Scientist: A lysine on one helix of our target, the bacterial S23 ribosomal protein, meets a nanobody through packing, a salt bridge and a hydrogen bond. These are the sequences, each numbered sequentially rather than by an antibody scheme.

Target: MSYKKLEIWTLARELSIKVHKMTMTELPAFELYEEGSQIRRSSKSTRSLIVEGYGRREYKQDFIRFLINALASNDESIDHLETLWETQSLKSRKSYDELLQLANHLGMKLNRFIEVVKVKHNQLKEPEQEYFTNIPAIQDQGSSIDQGSSIPDQVSNNKNRESKEYKSEI

Starting nanobody: QVQLVESGGALVQPGGSLRLSCAASGFTSNIKALRWYRQAPGKEREWVAGMLVENDDTSYEDSVKGRFTISRDDARNTVYLQMNSLKPEDTAVYYCNVFSTTDYWGQGTQVTVSS

Predicted complex (target, then binder):
């Protein structure tokens, strides 16, 4: 399956394209190489980090690490956007509101997707920790199902939208 | 020397149409975007429309979307703003802007929609 099936990628792609157009058509010229340059970089970084994380998805810790980095880059884009508004370089209220809403929506979806990946870690085989693979006389039991952990009740109620798509893409 | 010369501003009735032109000359740097701005009496200059030169992709402020069209004619080095279904709220001085390493501005053309 392709990373192009992920909603978080579709949103990150849309954000990167809209940011590019905004910075070129709506900002003063000096912003091309200043705050406009920075928001282009951070929004494209979110997109690329999702792609790289997907490529490493067999290793849950790697996948989660890249997704957390994507979320951080998205937060950076939000801060750049607010800076453009507060310094009055971006004067279109409509453009500001639309981009902010899209970036916040992406952030919420990234957070939720990270939680889905964390939960599925307990139900899928994972690479064994280095400590267990370095004990030659004792073989680790392979995957383990998380036993005895209390289930966070706030995580379970959105499972029908994201978890099905995620399974079909892995 | 860089010059931008707007023309086409006029007095029109509500519902009317105008086409603004901006003749550009003297550019030696890569042009990144073509834009139109407007400034109504007592208000800040506001963005109206823009076009990316690399692929001719356009963007519009919401209140003009569907009524205004930015375009260009490379052979004539001219940027256009076609304005249809004009409203009194569109009354402003309209400025052409070319974005490269800096902003270049025309001197503006007056559009008045009387009602």
């Amino acid at each position: 399956m392709s990373y192009k099936k992920l909603e978080i990628w579709t949103l990150a792609r849309e954000l990167s394209i809209k940011v590019h157009k905004m910075t070129m058509t709506e900002l003063p010229a000096f912003e091309l190489y200043e705050e406009g340059s920075q928001i282009r970089r951070s929004s494209k970084s979110t997109r690329s980090l999702i792609v790289e994380g997907y490529g490493r998805r067999e290793y849950k810790q790697d996948f989660i690490r890249f997704l957390i980095n994507a979320l951080a880059s998205n937060d950076e884009s939000i801060d750049h956007l607010e800076t453009l508004w507060e310094t009055q370089s971006l004067k279109s209220r409509k453009s500001y509101d639309e981009l902010l809403q899209l970036a916040n929506h992406l952030g919420m979806k990234l957070n939720r997707f990270i939680e889905v990946v964390k939960v599925k870690h307990n139900q899928l085989k994972e690479p064994e920790q280095e400590y267990f693979t370095n004990i030659p006389a004792i073989q680790d039991q392979g995957s383990s199902i998380d036993q005895g952990s209390s289930i966070p009740d706030q995580v379970s109620n959105n499972k029908n939208r994201e978890s099905k798509e995620y399974k079909s893409e892995i | 020397q860089v010059q931008l010369v707007e023309s086409g501003g006029a007095l029109v009735q509500p519902g009317g149409s105008l086409r603004l032109s901006c003749a550009a000359s003297g550019f030696t740097s890569n042009i990144k975007a073509l834009r139109w701005y407007r400034q109504a009496p007592g208000k800040e200059r506001e963005w109206v429309a823009g076009m990316l030169v690399e692929n001719d992709d356009t963007s519009y402020e919401d209140s003009v979307k569907g009524r205004f069209t930015i375009s260009r004619d490379d052979a004539r080095n001219t940027v256009y703003l076609q304005m249809n279904s004009l409203k009194p709220e569109d009354t402003a001085v309209y400025y052409c802007n070319v974005f490269s390493t800096t902003d270049y501005w025309g001197q503006g053309t007056q559009v008045t929609v009387s009602s």

Colleague: That lysine is the target's K21. Every structure and outcome here is computed, so anything said about binding is a prediction with no measurement behind it.

Scientist: The first design swaps L52Y in CDR2 and D103Y in CDR3. L52 rests against target K21, M24 and T25, while D103 touches target A29 and hydrogen-bonds to its backbone.

Colleague: The modelled interface deteriorates sharply, with no reliable placement for the binder. Either bulky ring might crowd its site, so the starting nanobody remains the parent.

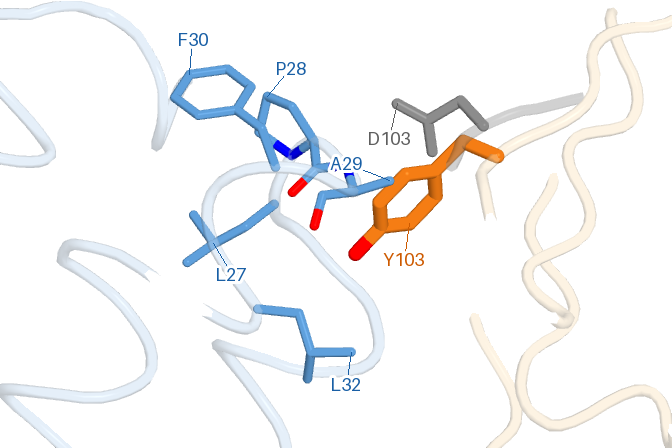
D103Y overlaid on the parent's pose near target P28, A29 and F30, with the old side chain gray, the new one orange and target residues blue. Here and below, any dashes link polar atoms that lie close in one sampled model; the discussion ignores those that don't recur across predictions.

Scientist: What about F99A with T102V, both in CDR3? F99 packs against target M24, A29 and L32, and T102 grazes A29.

Colleague: The calculation favors this pair, and it becomes the parent. A99 only brushes target A29 and L32, and V102 still grazes A29. Less bulk may let the loop settle, but the contacts don't explain the gain.

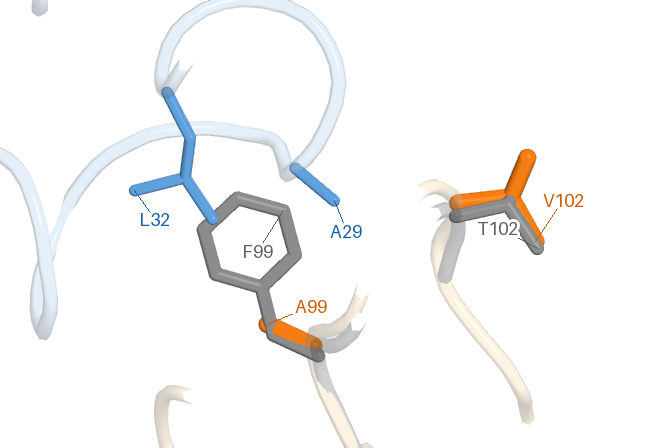
F99A and T102V near target A29 and L32, with the old binder overlaid on the new pose.

Scientist: In CDR2, G50D and L52G? G50 just reaches target T25, and L52 covers K21, M24 and T25.

Colleague: Strongly disfavored, with no dependable pose. Glycine removes the hydrophobic cover, and aspartate may put a charge where there is little room.

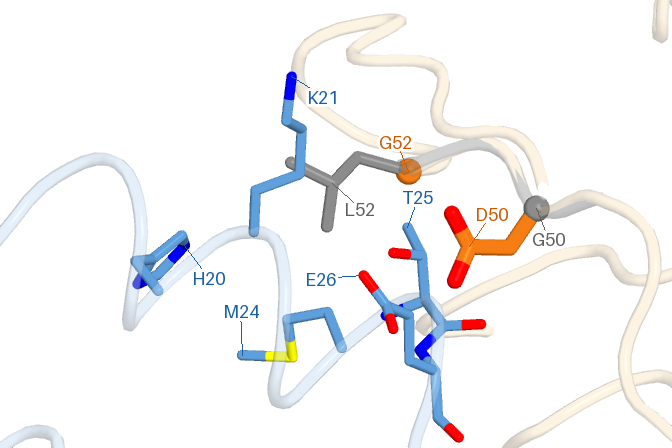
L52G and G50D overlaid on the parent's pose near target K21, M24 and T25.

Scientist: Take A33G in CDR1 with D103A. The binder's A33 lightly touches target M24 and T25, and D103 bonds to the A29 backbone.

Colleague: The interface deteriorates badly, and the prediction settles on no clear arrangement. Alanine cannot make a side-chain hydrogen bond, and glycine may loosen CDR1.

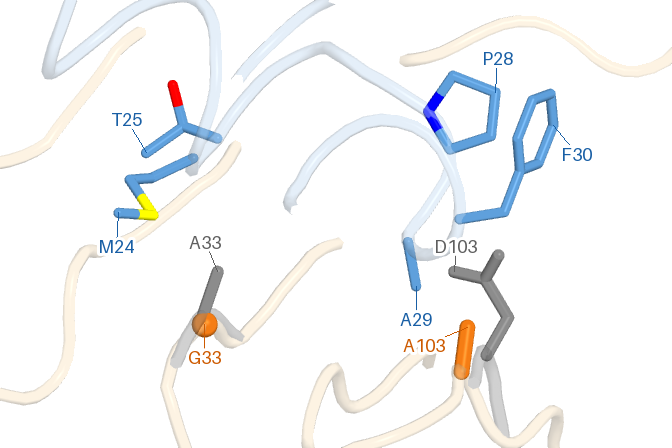
D103A and A33G overlaid on the parent's pose near target M24, T25 and A29.

Scientist: How do T58A and A99S fare? T58, in CDR2, hydrogen-bonds through its backbone to target K21, and A99 skims target A29 and L32.

Colleague: They fall far behind the parent, and the docking is uncertain. Alanine keeps the backbone group, so that bond offers no obvious explanation. Serine may suit its nonpolar neighbors poorly, or T58 may support the strand.

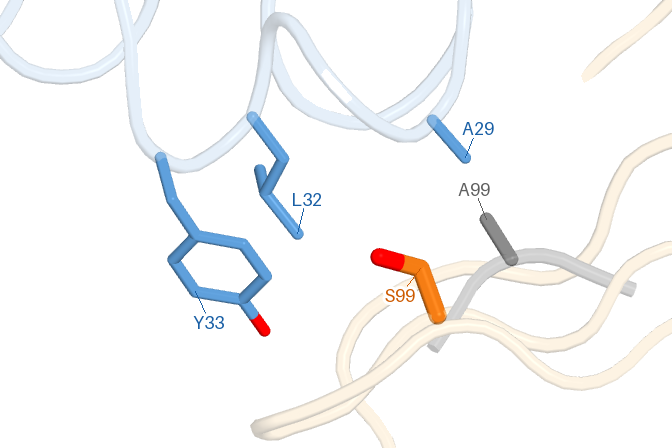
A99S near target A29, L32 and Y33.

Scientist: Then K32L in CDR1 and E54T in CDR2? The binder's K32 lies against the target's L32, and E54 hydrogen-bonds to target H20.

Colleague: The calculation heavily disfavors them and finds no convincing pose. Leucine against leucine sounds attractive, but lysine can pack with its stem while keeping its charged tip in water. Threonine may also be too short to reach H20.

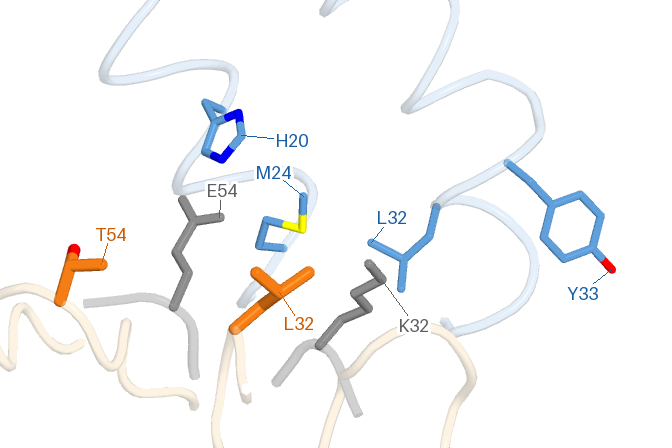
K32L and E54T near target H20, M24 and L32.

Scientist: Suppose we make S59R in CDR2 and V102N. S59 packs against target K21 and hydrogen-bonds to T25, while V102 brushes A29.

Colleague: The modelled interface deteriorates steeply and loses its defined pose. Arginine would bring bulk and positive charge beside K21, where a small hydroxyl fits, though the asparagine may contribute too.

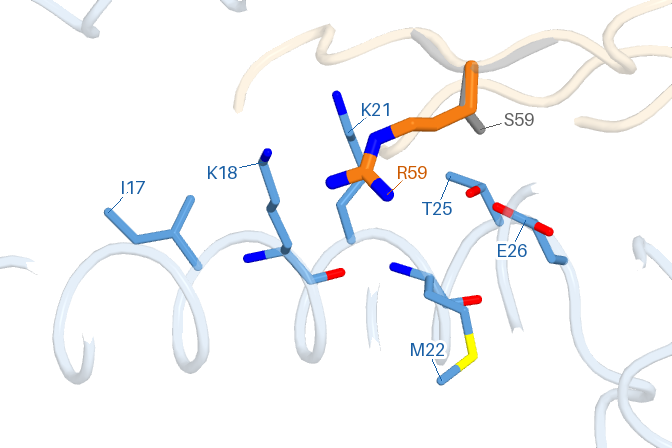
S59R overlaid on the parent's pose near target K21, T25 and E26.

Scientist: And L52I with S100A in CDR3? L52 sits on target K21, M24 and T25, and S100 has glancing contact with target A29, L32 and Y33.

Colleague: Here the modelled interface improves, giving a new parent. I52 keeps K21 and M24 but leaves T25, and A100 has the same light contacts as serine. A99 now packs against A29, while E54 loses its bond to H20. CDR3 may sit more snugly, but neither swap can take the credit alone.

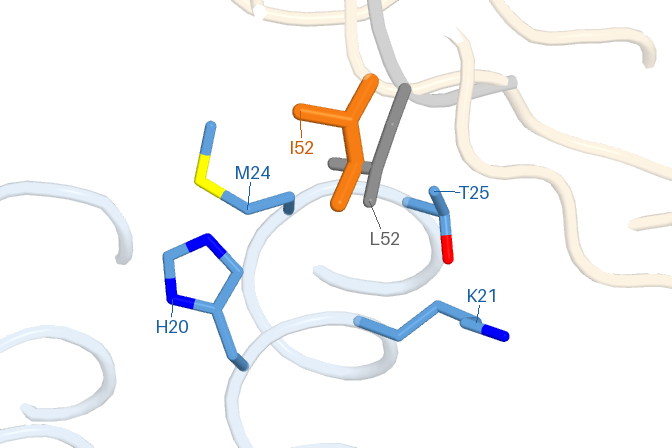
L52I near target H20, K21, M24 and T25.

Scientist: What of R35F in CDR1 and D57G in CDR2? R35 hydrogen-bonds to the backbone of target M24 and L27 and leans on T25. D57 packs against K21 and forms a salt bridge with it.

Colleague: That design is disfavored by a wide margin, with no trustworthy placement. Phenylalanine cannot donate hydrogen bonds to backbone carbonyls, and glycine cannot pair with lysine. Either loss could be enough.

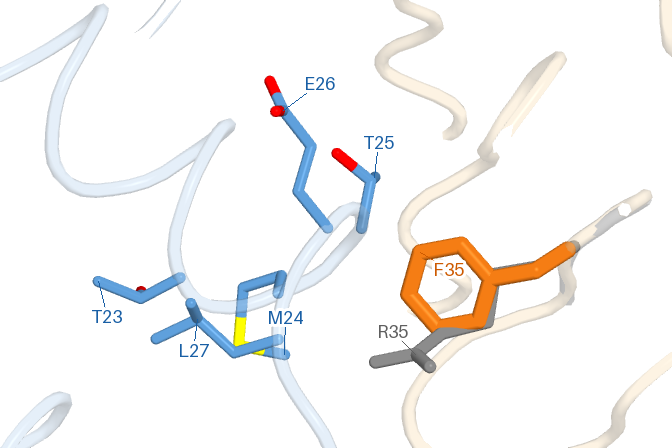
R35F overlaid on the parent's pose near target M24, T25 and L27.

Scientist: Consider S29D in CDR1 with D103N. The binder's S29 has no consistent target contact, and D103 bonds to the backbone of the target's A29.

Colleague: A large deterioration follows, and the pose is unresolved. Asparagine has nearly aspartate's shape, so the charge may matter, perhaps for accepting a bond from a backbone NH. S29D could also disturb CDR1 indirectly.

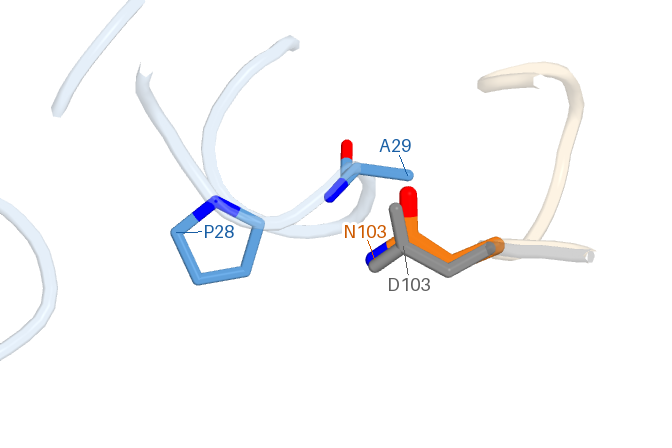
D103N overlaid on the parent's pose near target P28 and A29.

Scientist: What happens with K32S and D103E? The binder's K32 rests on target L32, and D103 holds target A29.

Colleague: The calculation strongly disfavors it and cannot place the binder with confidence. Glutamate keeps the charge but may overshoot the backbone, while serine lacks lysine's long packing stem.

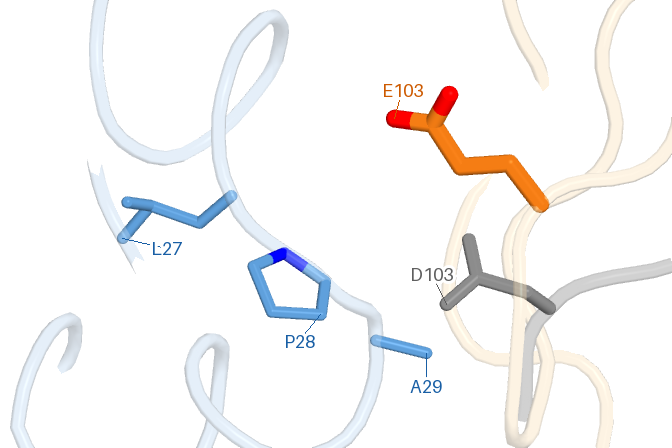
D103E near target L27, P28 and A29.

Scientist: How about A33V and A99F? The binder's A33 grazes target M24, and A99 packs against target A29.

Colleague: The modelled interface deteriorates greatly, leaving no credible pose. The starting nanobody docks with F99, so that ring is not forbidden in itself. Valine may be too large, or the ring may fit this parent less well.

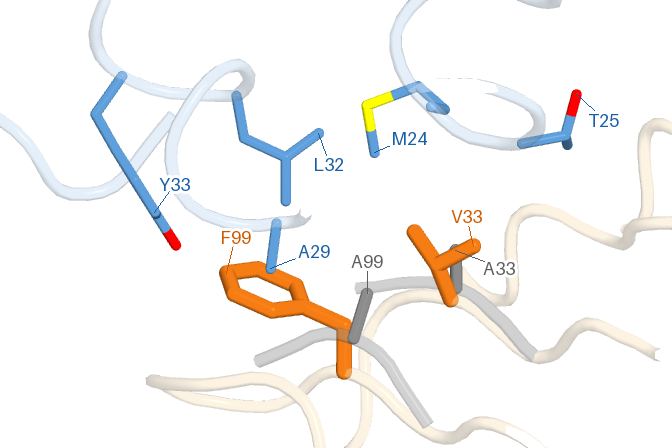
A99F and A33V overlaid on the parent's pose near target M24, A29 and L32.

Scientist: Now R35Q with I52T? R35 bonds to the backbone of target M24 and L27, and I52 lies on K21 and M24.

Colleague: Heavily disfavored, with the binder's position in doubt. Glutamine can donate hydrogen bonds but is shorter and uncharged. Threonine keeps isoleucine's branching while offering methionine less nonpolar surface.

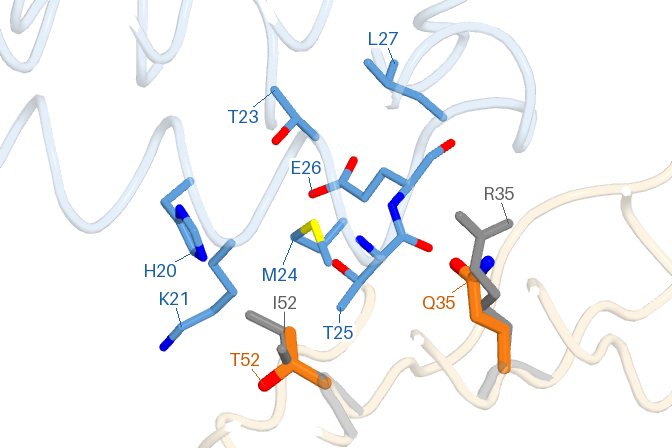
R35Q and I52T overlaid on the parent's pose near target K21, M24 and L27.

Scientist: And K32R with R35Y, within CDR1? The binder's K32 contacts target L32, and R35 has its backbone bonds and its packing on T25.

Colleague: The interface deteriorates severely, and no firm pose emerges. Tyrosine, like phenylalanine and glutamine, probably cannot reproduce arginine's spread of hydrogen-bond donors. That leaves the effect of the milder K32R unknown.

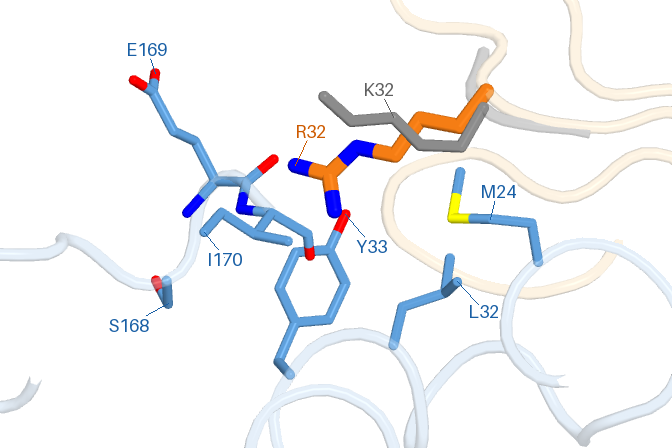
K32R overlaid on the parent's pose near target M24, L32 and Y33.

Scientist: In CDR3, what do T101D and V102R do? T101 skims target A29 and Y33, and V102 skims A29.

Colleague: They are favored by the calculation and carried forward as the parent. D101 just touches Y33, and R102 just touches A29. Neither forms a salt bridge with the target, so the cause is unclear. Charges may suit this edge of the interface or help shape the loop.

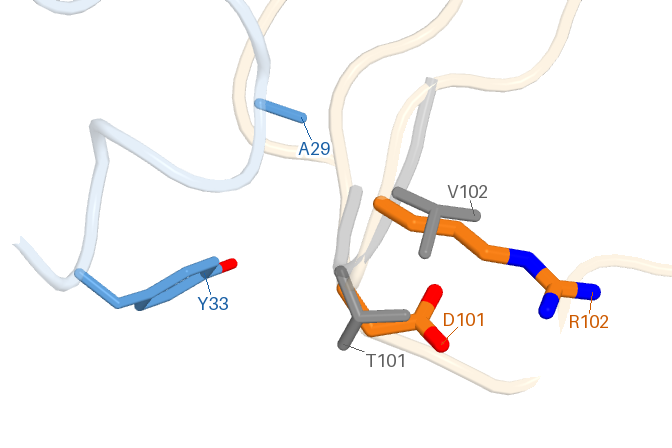
T101D and V102R near target A29 and Y33.

Scientist: What about I52R with D103E? I52 packs against target K21 and M24, and D103 bonds to the A29 backbone.

Colleague: The modelled interface deteriorates markedly, without a reliable pose. Arginine would put positive charge beside K21, and glutamate again may be too long.

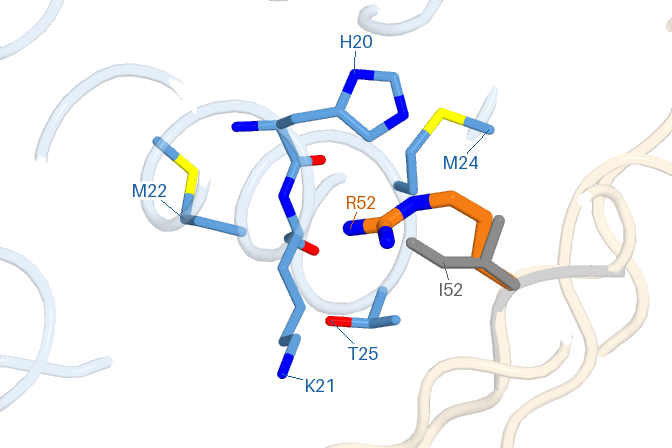
I52R overlaid on the parent's pose near target K21, M24 and T25.

Scientist: Which design is best overall?

Colleague: The one carrying L52I, F99A, S100A, T101D and T102R relative to the start. It is strongly favored over the starting nanobody, although confidence in its predicted interface is only moderate.

Its sequence: QVQLVESGGALVQPGGSLRLSCAASGFTSNIKALRWYRQAPGKEREWVAGMIVENDDTSYEDSVKGRFTISRDDARNTVYLQMNSLKPEDTAVYYCNVAADRDYWGQGTQVTVSS

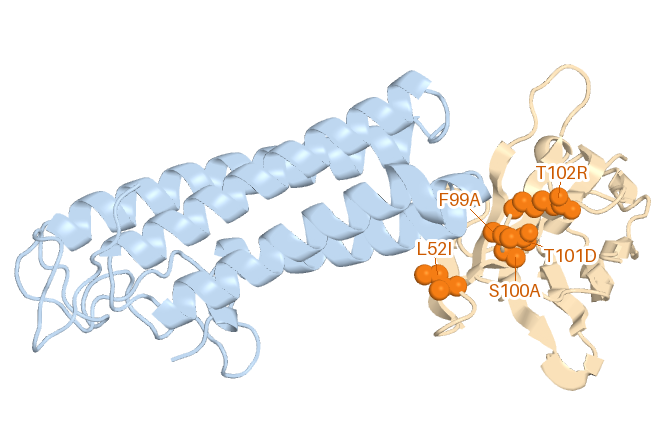
The whole final complex, with the target pale blue, the binder pale orange and side chains that differ from the start as orange spheres.

Scientist: So what does this target want from a binder?

Colleague: The predictions favor polar partners for its backbone: arginine at binder position 35 for target M24 and L27, and aspartate at 103 for target A29. Around target K21, they favor an acid at 57, a small hydroxyl at 59, the backbone bond from T58, and a branched hydrophobic residue at 52 that also covers M24.

The binder's K32 packs on target L32. In the framework, W47 rests on target T25 and E26, while E44 and D62 pair with target K91 and K94, though none of those framework positions is varied. In CDR3, the favored design has small residues at 99 and 100, with A100's backbone hydrogen-bonding to target Y33, and charged ones at 101 and 102.

The predictions argue against replacing R35 or D103, even with similar residues, against aromatic, polar or absent side chains at 52, and against positive charge beside K21. Because every swap comes in a pair, these preferences remain inferences.